The target is the bleomycin resistance protein from Bacteroidota.

Target sequence: MKIIPILRCNDLKEAVAFYTNVLDFTLKYPNDSDNKWAIDLIKNDAEILLTSMDGTPRIAIIVRVDDVDALFKKYIDRGLTVPNNPDSPVHNAPINQTWGMREFYVNDPSGNTLRFTAPID

Starting nanobody (VHH) binder, numbered sequentially along the chain: QVQLQESGGGLVQPGGSLRLSCAASGDLSNVNVMGWYRQSPGKQRELVATINTYGYAYHVYSVKGRFTISRENAKNAWYLQMNSLKPEDTGVYYCHAGFKDGSSSWGQGTQVTVSS

Computed backbone of the complex, before any changes:
Amino acid sequence: MKIIPILRCNDLKEAVAFYTNVLDFTLKYPNDSDNKWAIDLIKNDAEILLTSMDGTPRIAIIVRVDDVDALFKKYIDRGLTVPNNPDSPVHNAPINQTWGMREFYVNDPSGNTLRFTAPID
Amino acid sequence: QVQLQESGGGLVQPGGSLRLSCAASGDLSNVNVMGWYRQSPGKQRELVATINTYGYAYHVYSVKGRFTISRENAKNAWYLQMNSLKPEDTGVYYCHAGFKDGSSSWGQGTQVTVSS
């Protein structure tokens, strides 16, 4: 069984650019790049569906990874902008959470949140 | 192996415009994204705008509506049109090429100075 999250986008082309250019996702179907309603993206085993269709709520998804610090550094090198928000340290850099996970959060341009997480140790 | 060379930087008054150009040479077959980054004194290099090979462009919020990335595939070039420049836009601007394997090539940088 496989779960594919649907992420609502305010601007589908902008969202595709963020995921492909900053977060290193690729189009699952390269010949479908001019689709105006929905684009499937993949990275490793992960698959997401970006949609501009009304009625899809904004969501948070948990992305389990091997090394949150290495991935964060790679995303910063790709131009991920951190908000420098003192009220949300986990958006600024990886931190250790009290439930035994090391995490950082990324908000996409449309208000969806990716929570990148790995066990501490 | 890709070499990148920027041009078009300089000194400009607030509210003015500049157009940065990036000329790329070498093997571009594995380039996935093209972009512009900037570095202000004492700060980390930050993304300004990117465009991928499908034509999807992303601009960071601080420049959205003022800056426009574009590309010209026939010349292996991409551009940053910079309008309504502000003093906080001052910095060294770097041309960027991102490869499918996640690696990067960078230009040498061009200085943009917006006088206060």

All structures and binding effects described here are computed predictions, and however reasonable they look, none has been measured.

## Design 1

With Val33Phe/Asn52Met/Tyr56Gly, predicted affinity falls. In the starting binder, Val33 in CDR1 rests against target Asn21. In CDR2, Asn52 hydrogen-bonds to target Thr20 and Asn21, while Tyr56 covers target Lys13, Val16, Ala17 and Ser33. The variant cannot be placed reliably. Losing the amide or the ring could matter, as could crowding at position 33, but these effects cannot be separated.

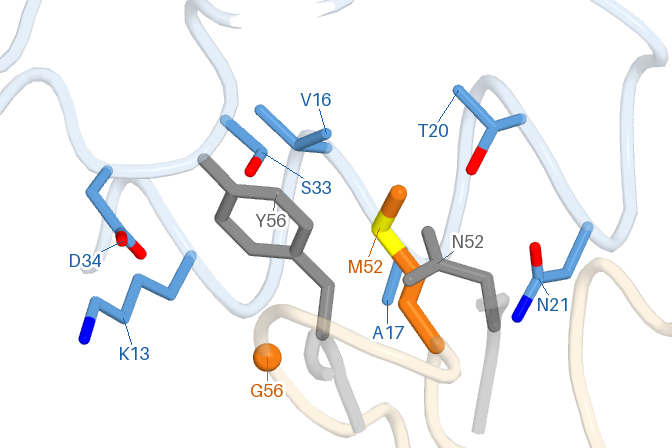
Tyr56Gly and Asn52Met near target Lys13, Val16, Thr20 and Asn21, with old side chains in gray, new ones in orange and target residues in blue. Only one of the repeated predictions is pictured each time, with dashes for its possible hydrogen bonds; some don't hold up in repeat predictions, and the text doesn't count them.

## Design 2

Ala57Pro leaves predicted affinity about level. Binder Ala57, in CDR2, only grazes target Glu14 and Ala17, so it may have little to lose. The binding arrangement with proline is uncertain, and the starting sequence remains the parent.

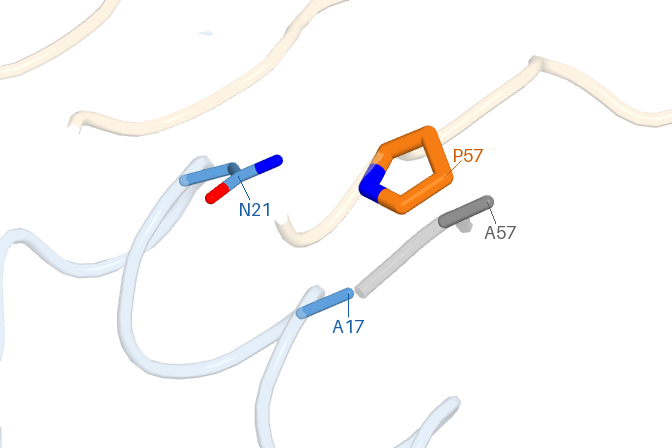
Ala57Pro beside target Ala17 and Asn21.

## Design 3

Val33Ile raises predicted affinity and becomes the parent. Isoleucine keeps valine's branched shape and its contact with target Asn21 while adding a carbon. Elsewhere, binder Tyr54 reaches target Pro30, and binder Tyr58 meets target Asn21 and hydrogen-bonds to the Gly79 backbone. Binder Tyr37 and Phe99 lose their hydrogen bonds to target Arg78, and Tyr37 also leaves Gly79. The benefit may come from this wider resettling of the interface.

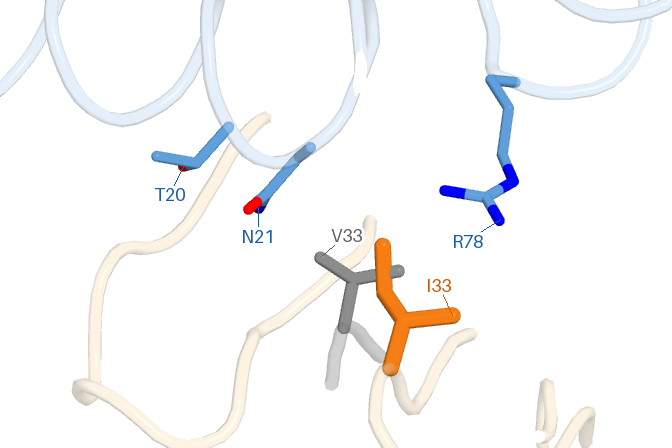
Val33Ile with target Thr20, Asn21 and Arg78.

## Design 4

Predicted affinity holds steady with Tyr56Phe, which is not adopted. The ring still lies against target Lys13, Val16, Ala17, Leu27 and Ser33, and the backbone still bonds to target Asn21. Removing the hydroxyl loses the hydrogen bond to the target's Ser33 backbone, while binder Tyr58 gains packing against target Gly79. That lost bond appears dispensable here.

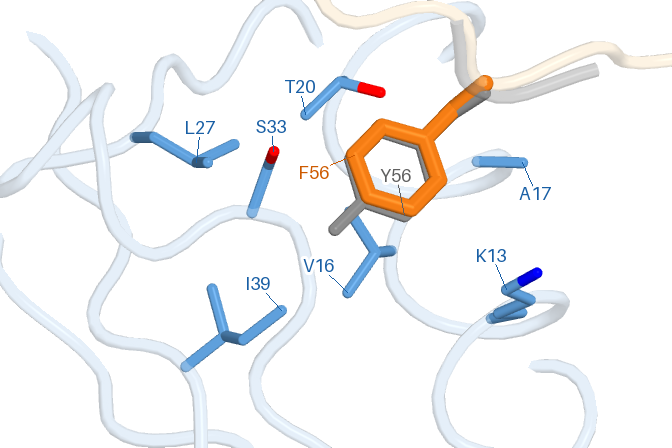
Tyr56Phe among target Lys13, Val16, Ala17, Leu27 and Ser33.

## Design 5

Tyr56Leu makes no clear difference to predicted affinity, so the parent stays. Leucine retains target Lys13 and Val16 and the backbone bond to Asn21, but gives up Ala17, Leu27 and Ser33. Binder Tyr54 gains a hydrogen bond to the target's Leu27 backbone, which may offset the smaller hydrophobic footprint.

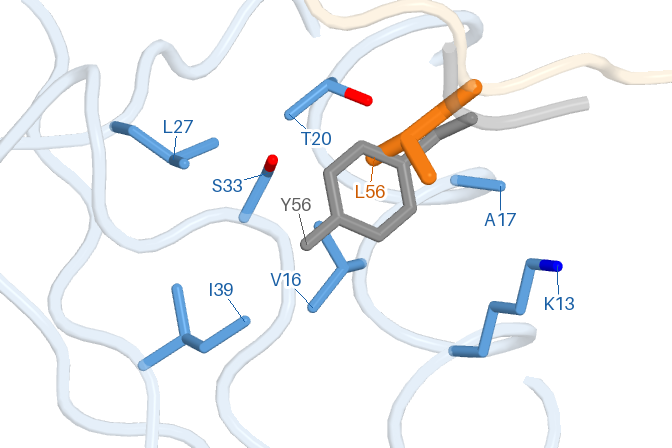
Tyr56Leu near target Lys13, Val16, Ala17 and Leu27.

## Design 6

With Tyr56Arg, predicted affinity falls sharply, and no dependable complex emerges. The parent's ring lies on nonpolar target Val16, Ala17 and Leu27, next to Lys13. A flexible, positive side chain probably covers this surface poorly and may also be repelled by the lysine.

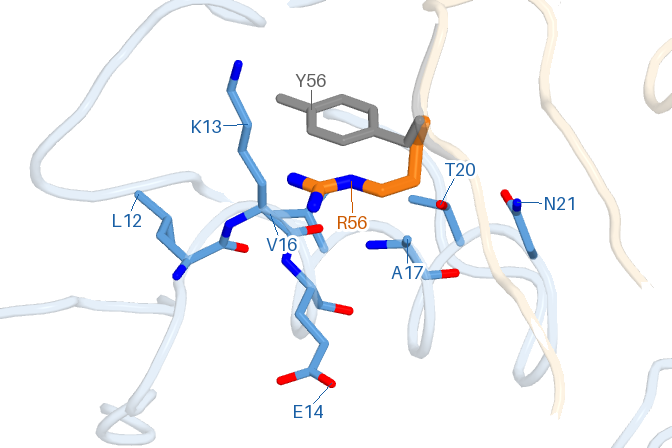
Tyr56Arg laid onto the parent's pose, near target Lys13, Glu14, Val16 and Ala17.

## Design 7

Tyr56Glu brings a large fall in predicted affinity. Glutamate could in principle pair with target Lys13, but the variant's contacts are unresolved. Since both charges do badly where phenylalanine and leucine are tolerated, the likely shared problem is putting a charge on a mostly nonpolar patch.

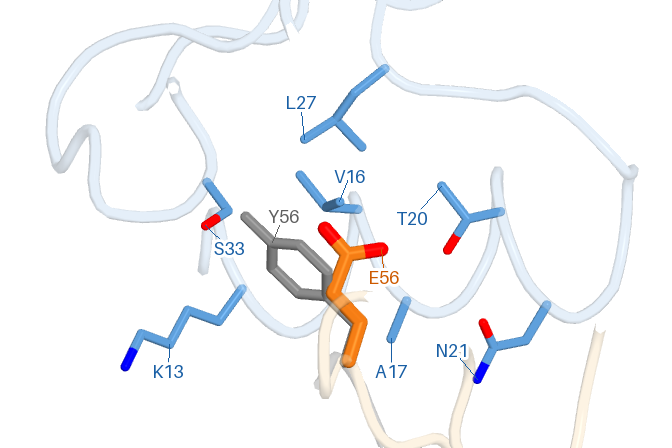
Tyr56Glu superimposed on the parent's pose, with target Lys13, Val16, Leu27 and Ser33.

## Design 8

On making Thr50Ser, predicted affinity rises sharply, and this design becomes the parent. Binder Thr50, in CDR2, already hydrogen-bonds to target Asn21. Serine keeps that interaction and adds a bond to Asn21 through its own backbone. Binder Leu47, in the framework, now touches target Arg78, and binder Tyr58 settles against target Gly79. Removing threonine's methyl group plausibly lets the surfaces fit more closely while preserving the hydroxyl.

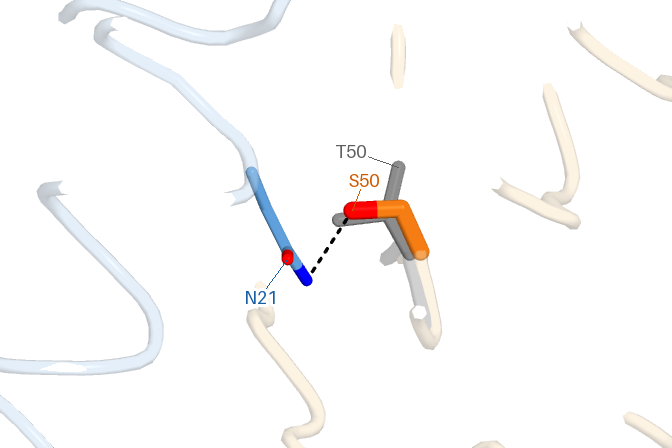
Thr50Ser next to target Asn21.

## Design 9

Tyr56Lys/Ala57Tyr/Tyr58Thr lowers predicted affinity steeply and leaves the binding mode uncertain. In the parent, binder Tyr58 spans target Phe18, Asn21, Val22 and Gly79, a reach that threonine lacks. Lysine brings charge to the nonpolar patch under binder Tyr56, and a bulky ring replaces Ala57, which only brushes the target. Any of these changes could contribute.

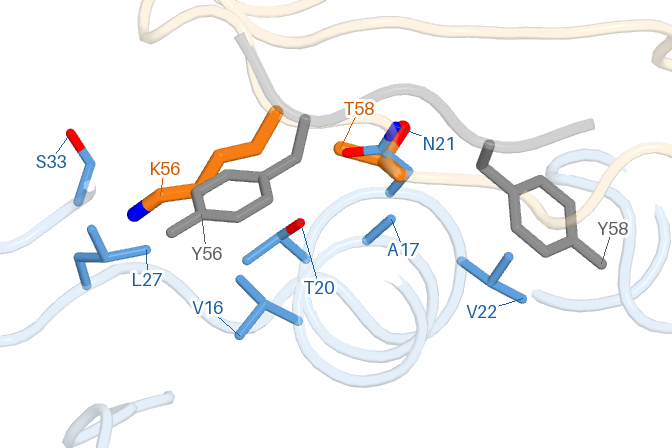
Tyr56Lys and Tyr58Thr laid onto the parent's pose, near target Val16, Asn21, Val22 and Leu27.

## Design 10

After Asn32Lys, predicted affinity is essentially unchanged, and the parent is retained. Binder Asn32, in CDR1, has no lasting contact with the target. Lysine forms a salt bridge with target Asp24 but also approaches the positive target Arg78, so attraction and repulsion may roughly cancel.

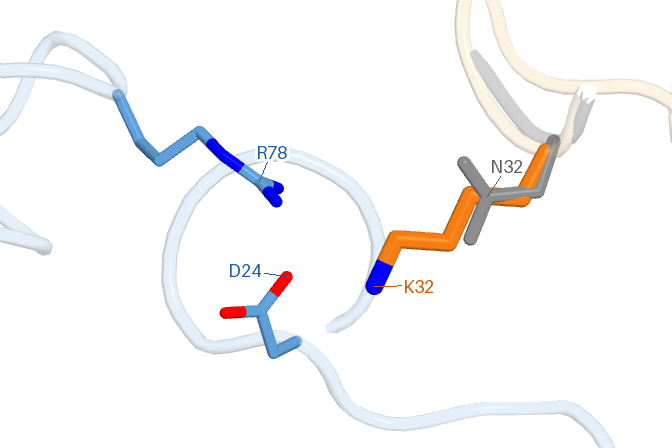
Asn32Lys with target Asp24 and Arg78.

## Design 11

Predicted affinity falls with Tyr54Thr. The parent's tyrosine leans on Leu27 and Pro30 in a target loop, whereas threonine scarcely reaches Leu27. Binder Tyr58 also trades packing against target Gly79 for Ala17. The short side chain seems unable to span the gap to the loop.

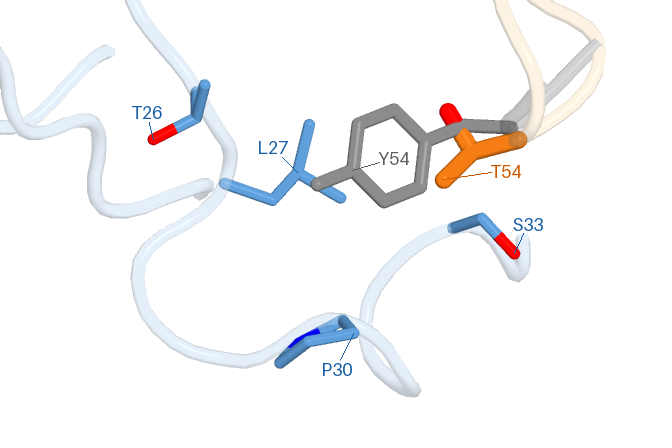
Tyr54Thr near target Thr26, Leu27, Pro30 and Ser33.

## Design 12

For Tyr54Ala/Ala57His/Tyr58Gln, predicted affinity falls far below the parent's. The binder loses the ring facing target Leu27 and Pro30 and the ring facing target Phe18 and Val22, while position 57 grows. Lost aromatic packing is a reasonable explanation, but there is no trustworthy structure and the replacements are not separated.

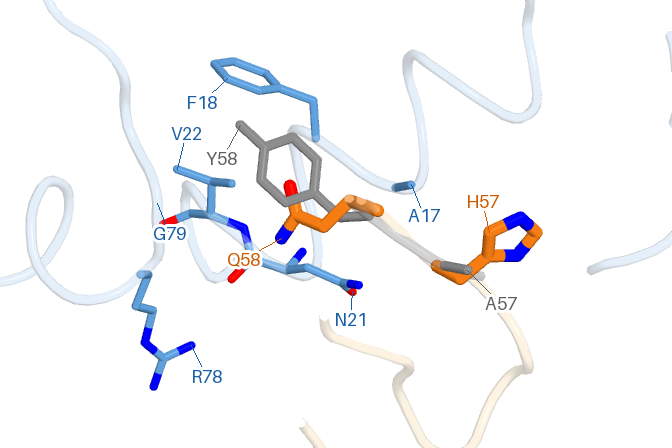
Tyr58Gln and Ala57His placed on the parent's pose, with target Phe18, Asn21, Val22 and Gly79.

## Design 13

Thr53Lys has no appreciable effect on predicted affinity, and the parent stays. Although this CDR2 position lies between the contacting binder residues Asn52 and Tyr54, neither threonine nor lysine engages the target consistently.

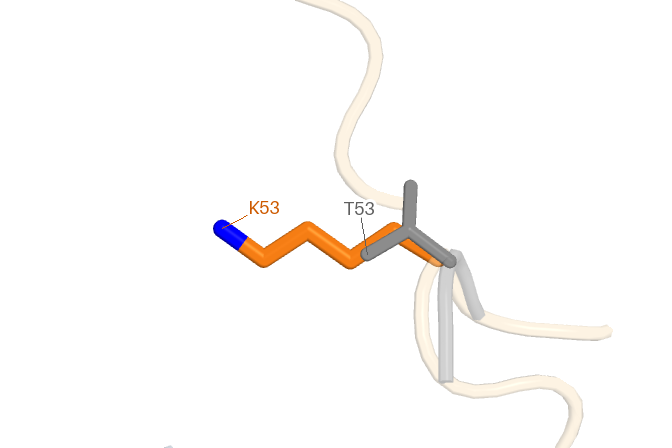
Thr53Lys, with no target residue close enough to be drawn.

## Design 14

Tyr56Leu, now on the parent carrying Ser50, lowers predicted affinity. Leucine keeps target Lys13, Val16 and Ala17 and the backbone bond to Asn21, but loses Leu27 and Ser33. Binder Tyr54 again gains a bond to the target's Leu27 backbone. The same replacement is neutral in design 5, and the contacts do not explain the difference. Perhaps the ring's reach matters more once the rest of the interface fits better.

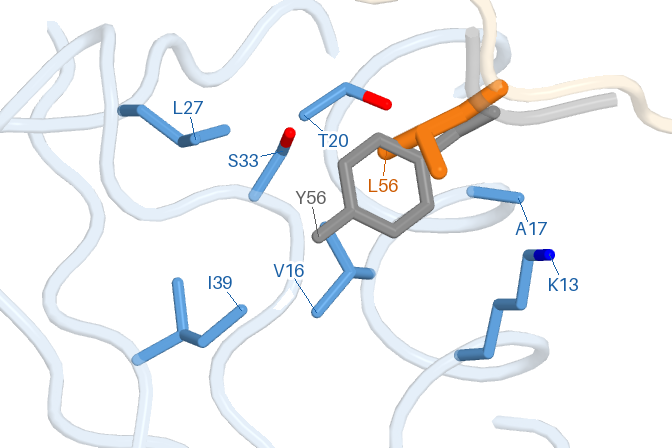
Tyr56Leu among target Lys13, Val16, Ala17, Leu27 and Ser33.

## Design 15

With Asn32Lys/Thr53Lys/Gly98Glu, predicted affinity rises, and all three replacements pass into the parent. None of the old residues contacts the target steadily. Now binder Glu98, in CDR3, forms a salt bridge with target Arg78, and binder Lys32 pairs with target Asp24, though close to the target's positive Lys74 and Arg78. Binder Lys53 remains unengaged. Binder Ile33 also reaches Arg78, and binder Tyr54 bonds to the target's Leu27 backbone.

Each lysine is neutral alone, which suggests that Glu98 matters, possibly by also easing the repulsion around Lys32. It is not tested alone, however, so the gain belongs to the combination.

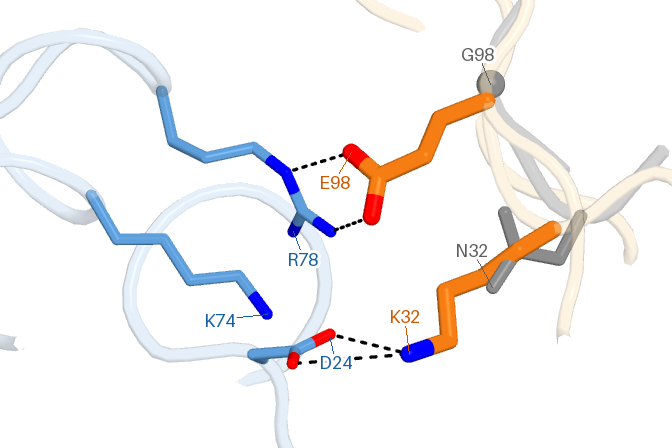
Asn32Lys and Gly98Glu with target Asp24, Lys74 and Arg78.

## Design 16

Asn52Gln causes a steep fall in predicted affinity. Glutamine still hydrogen-bonds to target Asn21 but loses the packing against it and the bond to target Thr20. Binder Tyr54 parts from target Leu27 and binder Ile33 from target Arg78, while binder Tyr58 picks up target Ala17. The amide is the same, so the extra methylene probably misplaces it and disturbs its neighbours.

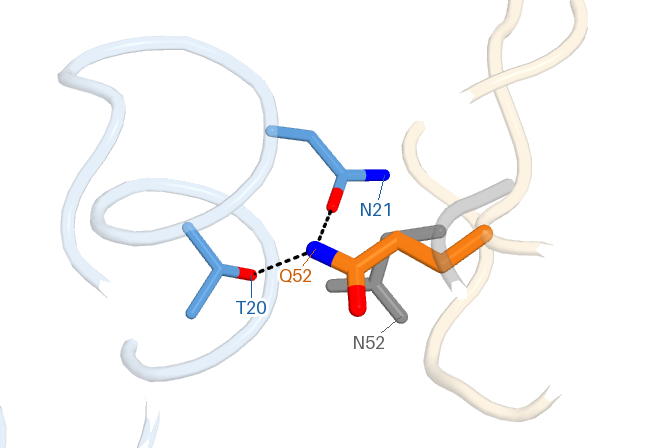
Asn52Gln beside target Thr20 and Asn21.

## Design 17

With Tyr54Ile, predicted affinity falls. Isoleucine still touches target Leu27, but loses both Pro30 and the hydrogen bond to the Leu27 backbone. Packing also disappears between binder Ile33 and target Arg78, and between binder Asn52 and target Asn21. Together with design 11, this suggests that the position needs tyrosine's reach and that hydrophobicity alone is insufficient.

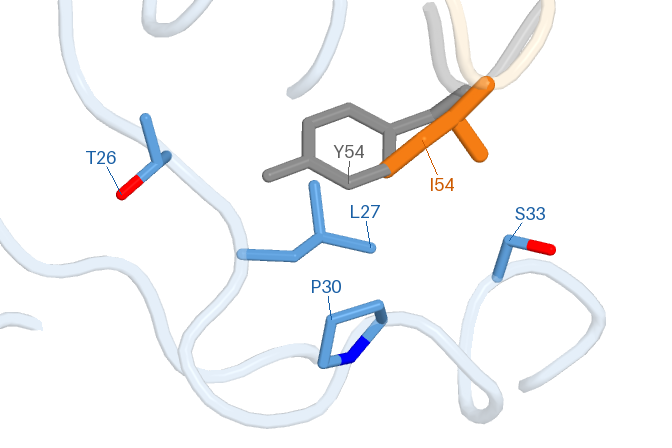
Tyr54Ile near target Thr26, Leu27, Pro30 and Ser33.

## Design 18

Ser50Ala/Tyr54Phe/Tyr56Arg sends predicted affinity far down, with no reliable placement on the target. The binder loses the hydroxyls directed at target Asn21 and the Leu27 backbone, and again puts a charge at position 56. Arginine is a likely contributor given design 6, but the cost of losing either hydroxyl remains unknown.

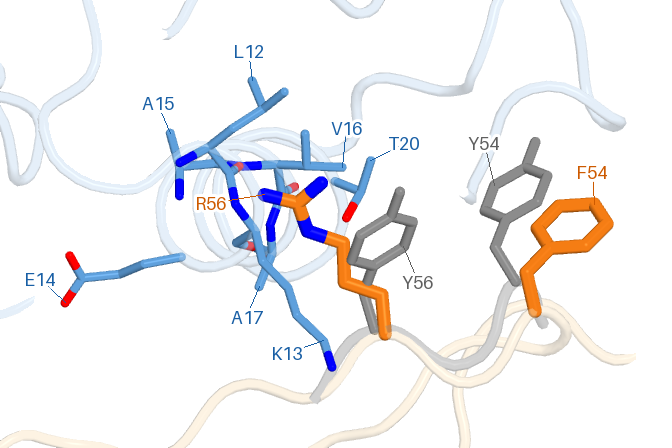
Tyr56Arg and Tyr54Phe laid onto the parent's pose, near target Lys13, Val16, Ala17 and Thr20.

## What the predictions favor

Design 15 is the best overall, with predicted affinity far above that of the start. It carries Asn32Lys/Val33Ile/Thr50Ser/Thr53Lys/Gly98Glu, and its interface is modelled with confidence.

Final sequence: QVQLQESGGGLVQPGGSLRLSCAASGDLSNVKIMGWYRQSPGKQRELVASINKYGYAYHVYSVKGRFTISRENAKNAWYLQMNSLKPEDTGVYYCHAEFKDGSSSWGQGTQVTVSS

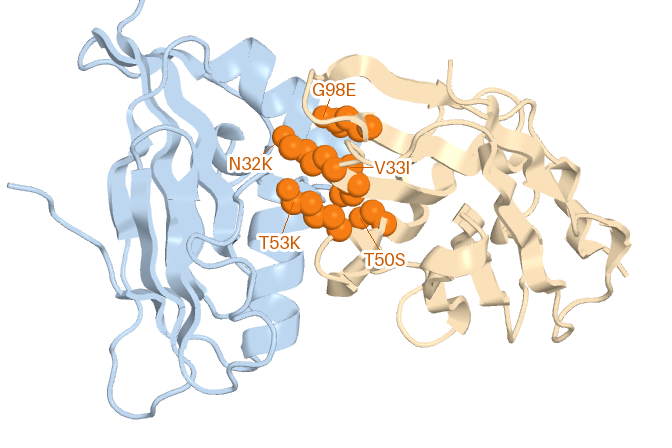
The whole final complex, with the target in pale blue, the binder in pale orange and side chains that differ from the start as orange spheres.

The modelled interface centres on Asn21 in a target helix. Around it, the predictions favor closely sized binder side chains: isoleucine at 33, a small serine at 50, and asparagine at 52, which also bonds to target Thr20.

Aromatic rings are favored around this polar centre. Binder Tyr54 reaches target Leu27 and Pro30. Binder Tyr56 covers the patch around target Val16 and Ala17, with phenylalanine doing as well on an earlier parent. Binder Tyr58 covers target Phe18, Val22 and Gly79, though it is only ever replaced alongside other residues.

At the edge, the predictions favor binder Lys32 and Glu98 together, opposite target Asp24 and Arg78, while position 53 appears indifferent to threonine or lysine. In the framework, Tyr37 bonds to the target's Asp77 backbone, Leu47 rests on target Arg78 and Gly79, and Lys64 pairs with target Glu14, although their importance is untested. The changes to avoid, on these predictions, are a charge of either sign at 56, smaller nonaromatic side chains in place of the CDR2 tyrosines, and a longer side chain at 52.